# Mutating a minibinder against ribosomal RNA large subunit methyltransferase E

The target was ribosomal RNA large subunit methyltransferase E from Neorickettsia.

Target sequence: MKNKLHRVGRCTASSSRWLYRHVNDPFVKKAKAEQYRSRAAYKLLEIDEKFNLIRKGFVVLELGSAPGGWSQVIADILNGTGRLIAVDLADMDPISGVEVVKLDIELQRKELYEYISGVELDVIVSDLAPSASGSRVTDSISSIRLAELVLHYAKNSLKKFGTVVTKILRGSEDEYRFVNSLRKQFKKIEYFKPDASRKASREIYLILLGKLS

Starting binder: MLSGIRDLSEEELRENYSPRRLAWRIGQLSKNYAKAVKEYGEDSPEAQKILANLQRNIAVFRASQ

Computed backbone of the complex, before any changes:
């Protein structure tokens, strides 16, 4: 503490020089120029870093995949192993090793169930969000309905001890009831707000760990 | 919520982390190191732990190029 008090206004030369070298390292600069196709990718990087959700060999269902930012993260982790089924109504550019499935997750439930019939999923991830209505409460409620749909797919196809990650928009009583209903279904429930999310956004992720049945 | 970057071995990083993912981790660790130096000092256990983690990720990234 005492040495800190006398040197706080004068950062040590070695500390400043080391930070400068690392920030300006050509390989670090090259690495920072690498881009995922969507800013959403960085949200999943943070989530997986915290919770260690996805590993080589995993079978993953991604709901709301377009334009494929999360798909790129997952594909990188799987690295040709396991399986990624990426579902969206919207088109997305192909990603090597990713099963891209064009379906309306809400209106084509039977087709999606059939597609994943007999598939034992390790993880379901969802970045589904409602279209903005202009009402925070309405959007929150709609986000809970989407999260309920995600859990419906989990009930049918997620392995015991499997994980669900799903986006919700905070701001309704429906959130409390929904999360409370999940406490009997999963070993652990966590909320996570990525730094990559905009500060003003009400989005938060539910991390549902260890499906009990 | 504090953003934690797991302290992983070079073997784990080499086997399971793409260059893009390593790049992202390096960026996060650099920020965390700067904060730890400012808050706790360069010689603190907090700053030194982050520095060691950062150096491992940089080493693996360089080897992948």
């Amino acid at each position: 503490m005492k040495n800190k008090l006398h040197r706080v206004g004068r950062c040590t030369a070695s500390s400043s020089r080391w930070l400068y070298r690392h920030v300006n390292d050509p390989f670090v600069k090259k690495a920072k120029a690498e881009q995922y196709r969507s800013r959403a990718a960085y949200k999943l990087l943070e989530i997986d870093e915290k919770f260690n959700l996805i590993r080589k060999g995993f079978v993953v269902l991604e709901l709301g995949s377009a334009p494929g930012g999360w798909s790129q993260v997952i594909a990188d982790i799987l690295n040709g192993t396991g399986r990624l089924i990426a579902v969206d109504l919207a088109d997305m550019d192909p990603i090597s090793g990713v099963e891209v499935v064009k379906l309306d997750i809400e209106l084509q439930r039977k087709e999606l169930y059939e597609y994943i019939s007999g598939v034992e999923l390790d993880v379901i991830v969802s970045d589904l969000a409602p279209s903005a209505s202009g009402s925070r409460v309405t959007d929150s409620i709609s986000s809970i309905r989407l999260a309920e749909l995600v859990l419906h797919y989990a009930k049918n196809s997620l392995k015991k001890f499997g994980t669900v990650v799903t986006k919700i928009l905070r701001g309704s009583e429906d959130e409390y009831r929904f999360v409370n209903s999940l406490r009997k279904q999963f070993k652990k429930i966590e909320y996570f707000k990525p730094d990559a999310s905009r500060k003003a956004s009400r989005e938060i992720y539910l991390i549902l760990l260890g499906k009990l049945s | 919520m504090l953003s934690g970057i797991r302290d992983l071995s070079e073997e784990e990083l080499r086997e399971n982390y793409s260059p893009r993912r390593l790049a992202w981790r390096i960026g996060q660790l650099s920020k965390n190191y700067a904060k730890a130096v400012k808050e706790y000092g360069e010689d603190s256990p907090e700053a030194q732990k982050i520095l060691a983690n950062l150096q491992r990720n940089i080493a693996v990234f360089r080897a992948s190029q």

All structures and outcomes below came from comparing computer predictions, and none was measured.

## Round 1

The binder received R6E, W24Y and L51V. Its loop residue Arg6 had formed a salt bridge with target Glu49 and hydrogen bonds with target Glu49 and Asn52. Trp24, in helix 2, had packed against target Tyr42, Leu45, Glu46 and Glu49, and Leu51, in helix 3, against target Trp18.

The combination came out far behind in the prediction and was dropped. Glu6 only grazed its partners, Tyr24 lost target Tyr42 and Glu46, and Val51 kept its contact. Charge reversal beside a target acid and a smaller ring were both plausible causes.

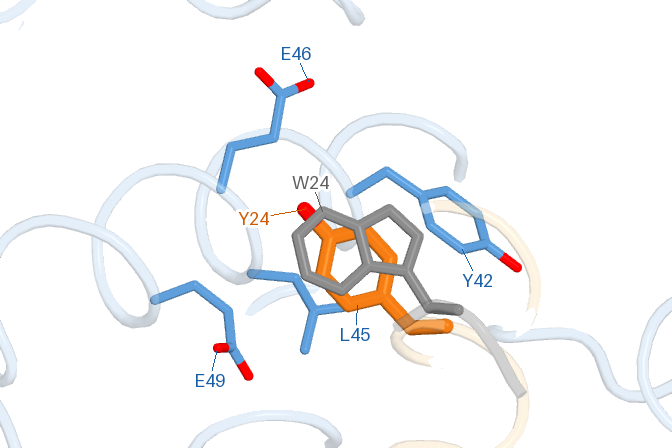
W24Y beside target Tyr42, Leu45, Glu46 and Glu49, with the old side chain gray, the new one orange and target residues blue. Throughout, dashed lines are the polar contacts of just the one model drawn; the discussion ignores those that don't recur across predictions.

## Round 2

A23V and I26V altered helix 2, where Ala23 had touched target Ala31 and Ile26 had touched target Val28.

Together they were expected to help, and this variant became the working design. Val23 reached target Lys32 as well as Ala31, while Val26 had no steady contact. The extra bulk at position 23 may have filled space that alanine left open.

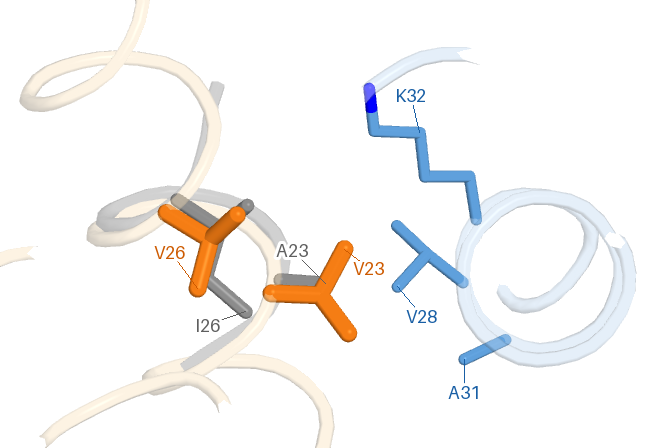
A23V and I26V near target Val28, Ala31 and Lys32.

## Round 3

Next came E15Q, K38Y and E42Y. The backbone of binder Glu15 had hydrogen-bonded to target Lys56, Lys38 had no steady partner, and Glu42, in a loop, had hydrogen-bonded to target Ser14.

This set came out behind in the prediction and was discarded. Gln15 kept the backbone bond and Tyr38 found no partner, while Tyr42 of the binder merely brushed target Ser15. Losing the carboxylate's hydrogen bond was a likely contributor.

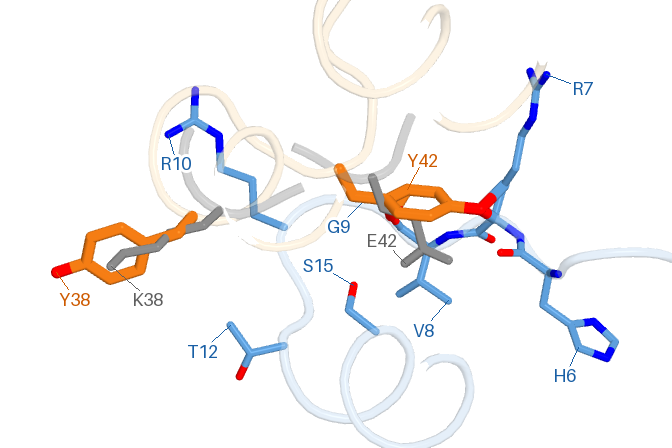
E42Y and K38Y near target Arg10, Thr12 and Ser15.

## Round 4

V37A, K38H and L51M were tried together. Binder Val37 had rested on target Ser15 and Leu51 on target Trp18, while Lys38 made no lasting contact.

The prediction was essentially unchanged, so the working design stayed. Ala37 and His38 had no stable partners, but Met51 still met target Trp18, now joined by binder Ile58. The Ser15 contact was apparently either minor or compensated.

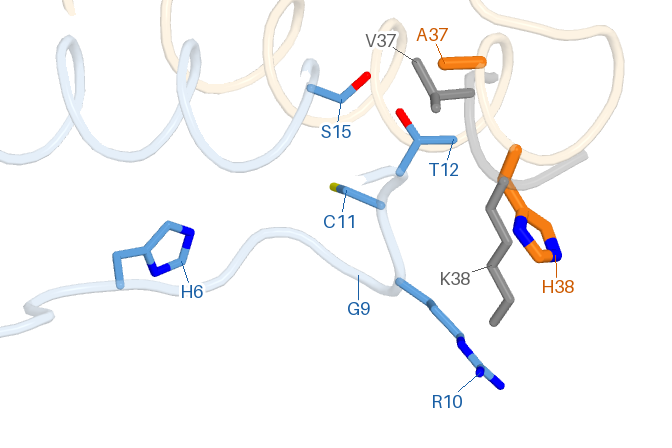
V37A and K38H near target Thr12 and Ser15.

## Round 5

R6E returned with R20P and R62L. Binder Arg6 had bonded to target Glu49 and Asn52. Arg20, in helix 2, had packed against target Tyr36 and Gln72 and paired with Asp76, while Arg62, in helix 3, had paired with target Asp25.

These mutations were expected to hurt and were not kept. The binder shifted, with Glu6 scarcely reaching target Glu49, Pro20 lying against target Glu34 and Tyr36, and Leu62 against target Pro26 and Phe27. The lost salt bridges probably outweighed the new packing.

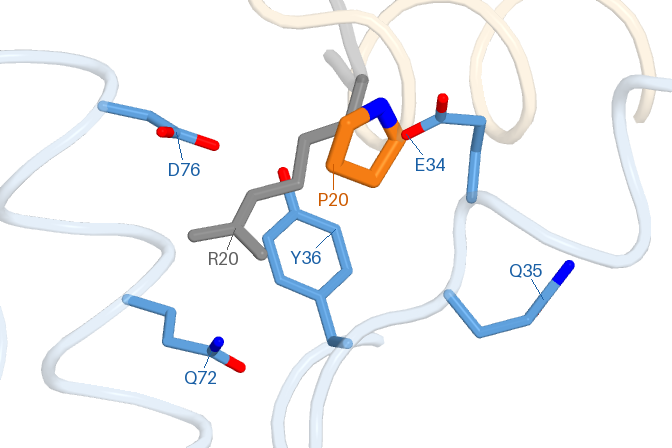
R20P near target Glu34, Tyr36, Gln72 and Asp76.

## Round 6

R21S and V37I both fell in helix 2. Arg21 had packed against target Leu45 and Ile77 and formed a salt bridge with Asp48, and Val37 had touched target Ser15.

The pair came out behind in the prediction and was set aside. In a shifted pose, Ser21 made only a backbone hydrogen bond to target Tyr36, and Ile37 lost contact. Serine was perhaps too short to cover the greasy surface that arginine's long stem had reached.

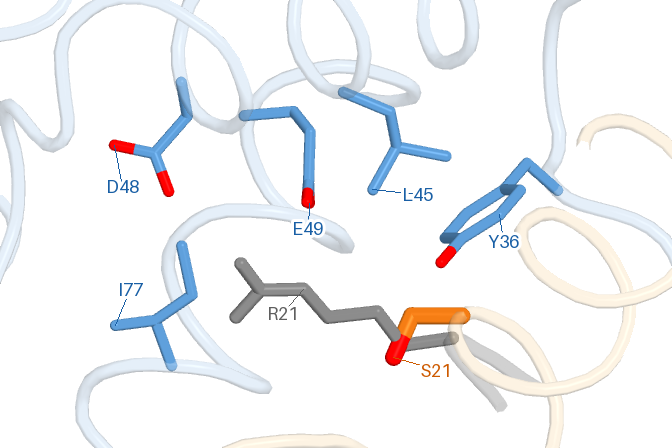
R21S near target Tyr36, Leu45, Asp48 and Ile77.

## Round 7

This round introduced S30T and G41E. Ser30, in helix 2, had grazed target Leu19, and the loop residue Gly41 had no steady partner.

No real change was predicted, and neither mutation was retained. Thr30 packed against target Leu19 and Val23, while Glu41 stayed unengaged. The added methyl group seemed to fit without contributing much.

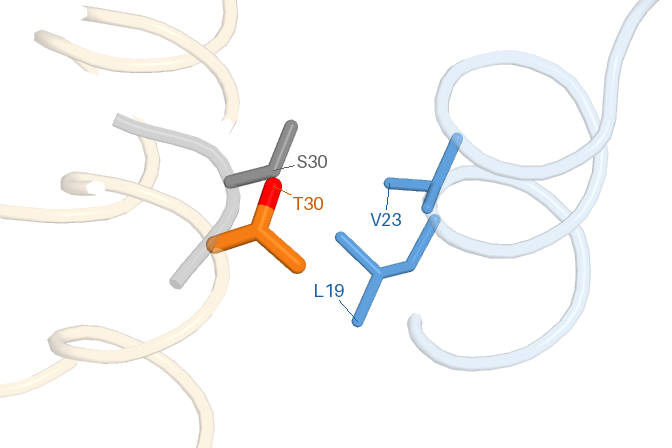
S30T beside target Leu19 and Val23.

## Round 8

The mutations were R21M, Q55E and R62E. Binder Arg21 had contacted target Leu45, Asp48 and Ile77, Gln55 had lightly touched target Trp18, and Arg62 had formed a salt bridge with target Asp25.

Coming out ahead in the prediction, this variant became the working design. The pose shifted, bringing binder Pro19 and Val23 against target Glu34. Met21 packed against target Asp76 and Ile77, Glu55 had no steady contact, and Glu62 skimmed target Phe27. Methionine, unlike serine, preserved a long nonpolar reach, which may have made the salt bridge dispensable, although no mutation was tested alone.

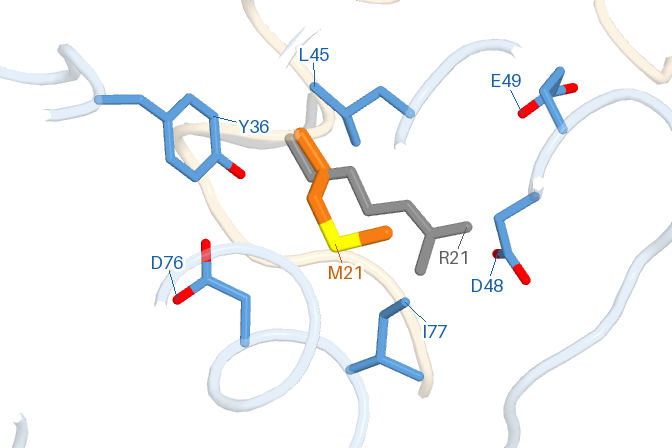
R21M near target Leu45, Asp48, Asp76 and Ile77.

## Round 9

L2F, I5V and R20L followed. In the binder's opening loop, Leu2 had no steady partner and Ile5 had leaned on target Glu49. Arg20 had packed against target Glu34, Tyr36 and Gln72, hydrogen-bonded to the Gln35 backbone and paired with Asp76.

The set was expected to hurt badly and was rejected. Phe2 remained free, Val5 nearly lost contact, and Leu20 packed against target Glu34, Gln35 and Tyr36 without polar bonds. The binder moved, losing other contacts with target Glu34. As with proline, an uncharged residue at position 20 may have suited its acidic surroundings poorly.

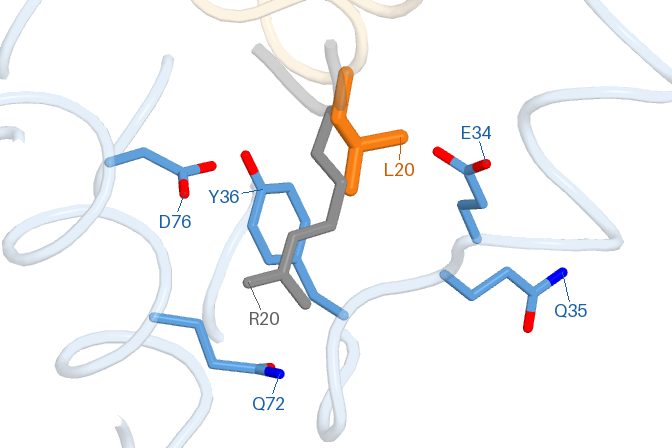
R20L near target Glu34, Gln35, Tyr36 and Asp76.

## Round 10

P19K was paired with L51M. Pro19, at the start of helix 2, had touched target Glu34, and Leu51 had touched target Trp18.

The variant came out level in the prediction, leaving the working design in place. Lys19 packed against target Glu34 without forming a salt bridge, and Met51 lost steady contact. Position 51 apparently carried little of the interface.

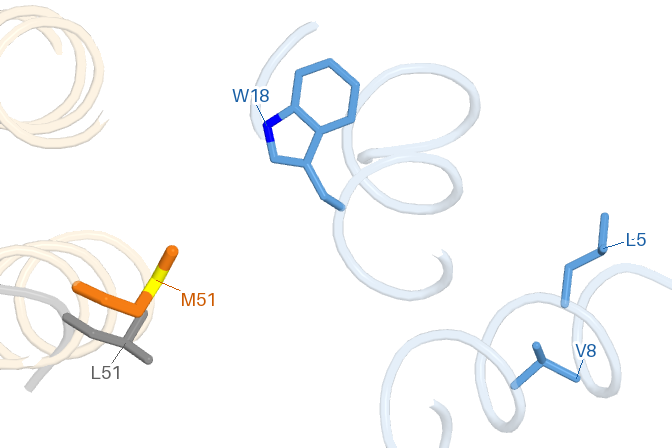
L51M near target Leu5, Val8 and Trp18.

## Round 11

Y17F and L51N replaced a binder loop tyrosine that had grazed target Glu49 and the leucine on target Trp18.

They were expected to make little difference and were not adopted. Phe17 still grazed target Glu49, while Asn51 only brushed target Ser15. Even a polar residue seemed tolerable at position 51.

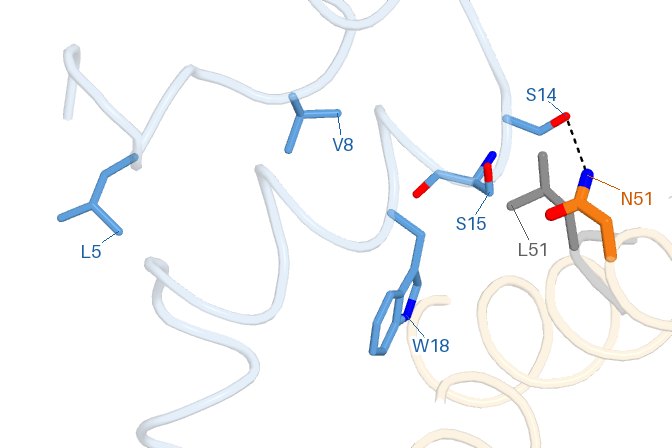
L51N near target Ser14, Ser15 and Trp18.

## Round 12

R20K, S30T and I58H were combined. Binder Arg20 had stretched from target Glu34, Gln35 and Tyr36 to Gln72 and Asp76. Ser30 had skimmed target Trp18, and Ile58, in helix 3, had packed against target His22.

The prediction put this variant ahead, making it the working design. Lys20 packed against target Glu34, Gln35 and Tyr36 and formed a salt bridge with Glu34. His58 lay against target Trp18 and Phe27, Thr30 made only light contacts, and binder Asn16 gained a hydrogen bond to target Lys56. Since S30T had shown no benefit in round 7, the relocated salt bridge and the histidine's aromatic packing were the likelier contributors.

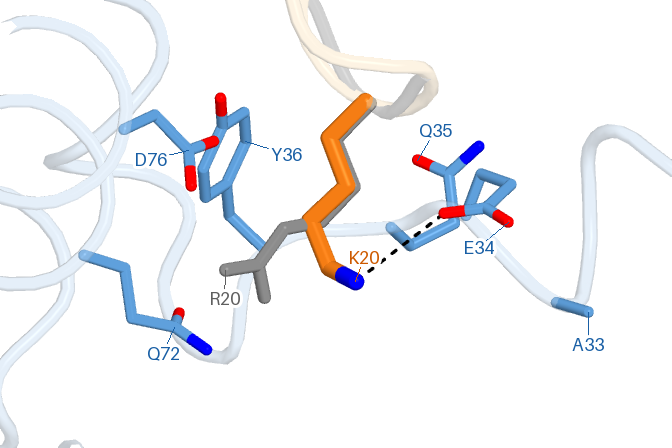
R20K near target Glu34, Gln35, Tyr36 and Asp76.

## Round 13

The binder next received I5K, W24N and Y33W. Ile5 had touched target Glu49, Trp24 had covered target Tyr42, Leu45, Glu46 and Glu49, and Tyr33 had packed against target Trp18.

This variant fell far behind in the prediction and was abandoned. The model could not place it reliably, so no new contacts could be read. Replacing the broad indole with a small amide was a plausible cause, consistent with round 1.

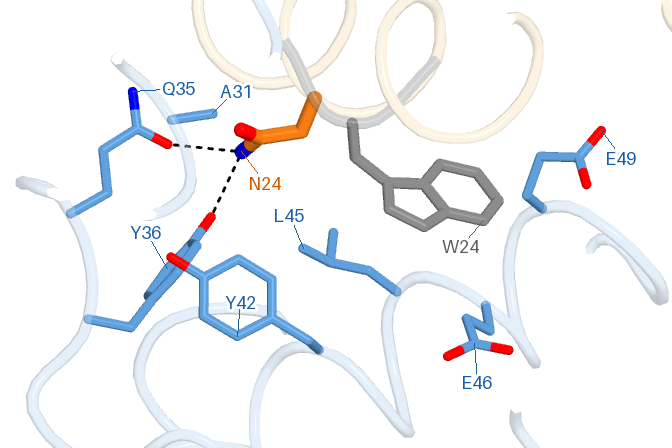
W24N near target Tyr42, Leu45, Glu46 and Glu49.

## Round 14

P19Y, K20I and F61H were tried together. Binder Pro19 had touched target Glu34, and Lys20 had paired with that same acid. Phe61, in helix 3, had packed against target Phe27, Lys30 and Glu34.

A large setback was predicted, and the working design stood. In a shifted pose, Tyr19 hydrogen-bonded to the backbone of target Phe27 and packed against Lys30 and Ala31. Ile20 touched target Glu34 and Tyr36 without a salt bridge, and His61 kept only target Phe27. Removing the charge at position 20 may again have mattered, along with reduced packing at 61.

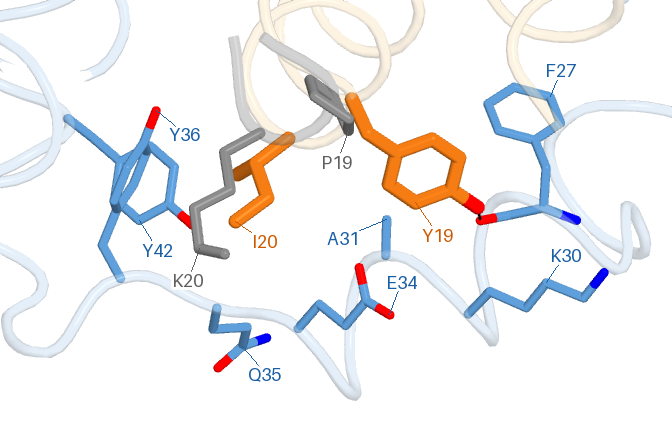
K20I and P19Y near target Phe27, Lys30, Ala31, Glu34 and Tyr36.

## Round 15

W24I was combined with E62F. Binder Trp24 had covered the target patch around Tyr42 and Leu45, while Glu62 had paired with target Lys30 despite lying near the like-charged Asp25.

These mutations were expected to hurt severely and were dropped. No trustworthy binding pose emerged. Isoleucine's hydrophobicity probably could not substitute for tryptophan's breadth, though removing the charge at position 62 may also have contributed.

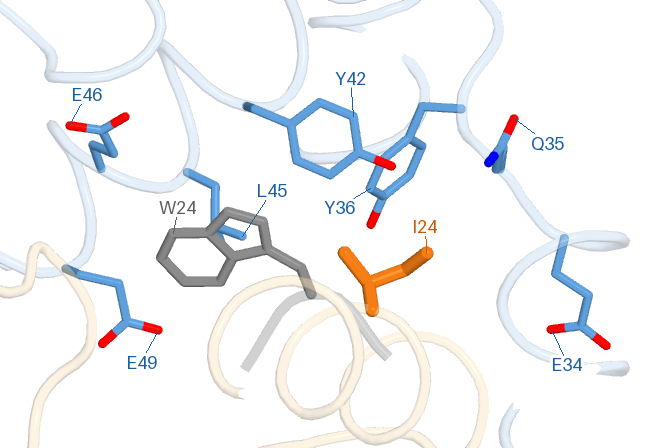
W24I near target Tyr42, Leu45, Glu46 and Glu49.

## The final design

The best design came from round 12 and carried R20K, R21M, A23V, I26V, S30T, Q55E, I58H and R62E. It came out far ahead of the starting binder in the prediction, with a confidently modelled interface.

Final binder: MLSGIRDLSEEELRENYSPKMLVWRVGQLTKNYAKAVKEYGEDSPEAQKILANLERNHAVFEASQ

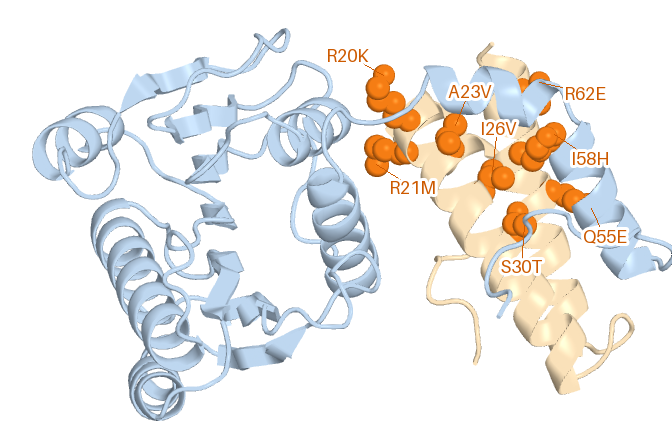
The final complex, with the target pale blue, the binder pale orange and side chains differing from the start shown as orange spheres.

## What the target wanted

Although mutations were always tested in groups, the predictions consistently favored tryptophan at binder position 24, across target Tyr42, Leu45, Glu46 and Glu49. They also favored arginine at 6, facing target Glu49, and a positive charge at 20, with lysine beside target Glu34 in the best design.

Preferred packing came from methionine at 21 on target Ile77, valine at 23 on target Ala31, histidine at 58 against target Trp18 and Phe27, and phenylalanine at 61 on target Phe27. Glutamates at 42 and 62 supplied polar links to target Ser14 and Lys30, respectively. Position 51 appeared tolerant.

The predictions argued against a smaller side chain at 24, an acid at 6, an uncharged residue at 20, serine at 21 and a hydrophobic residue at 62.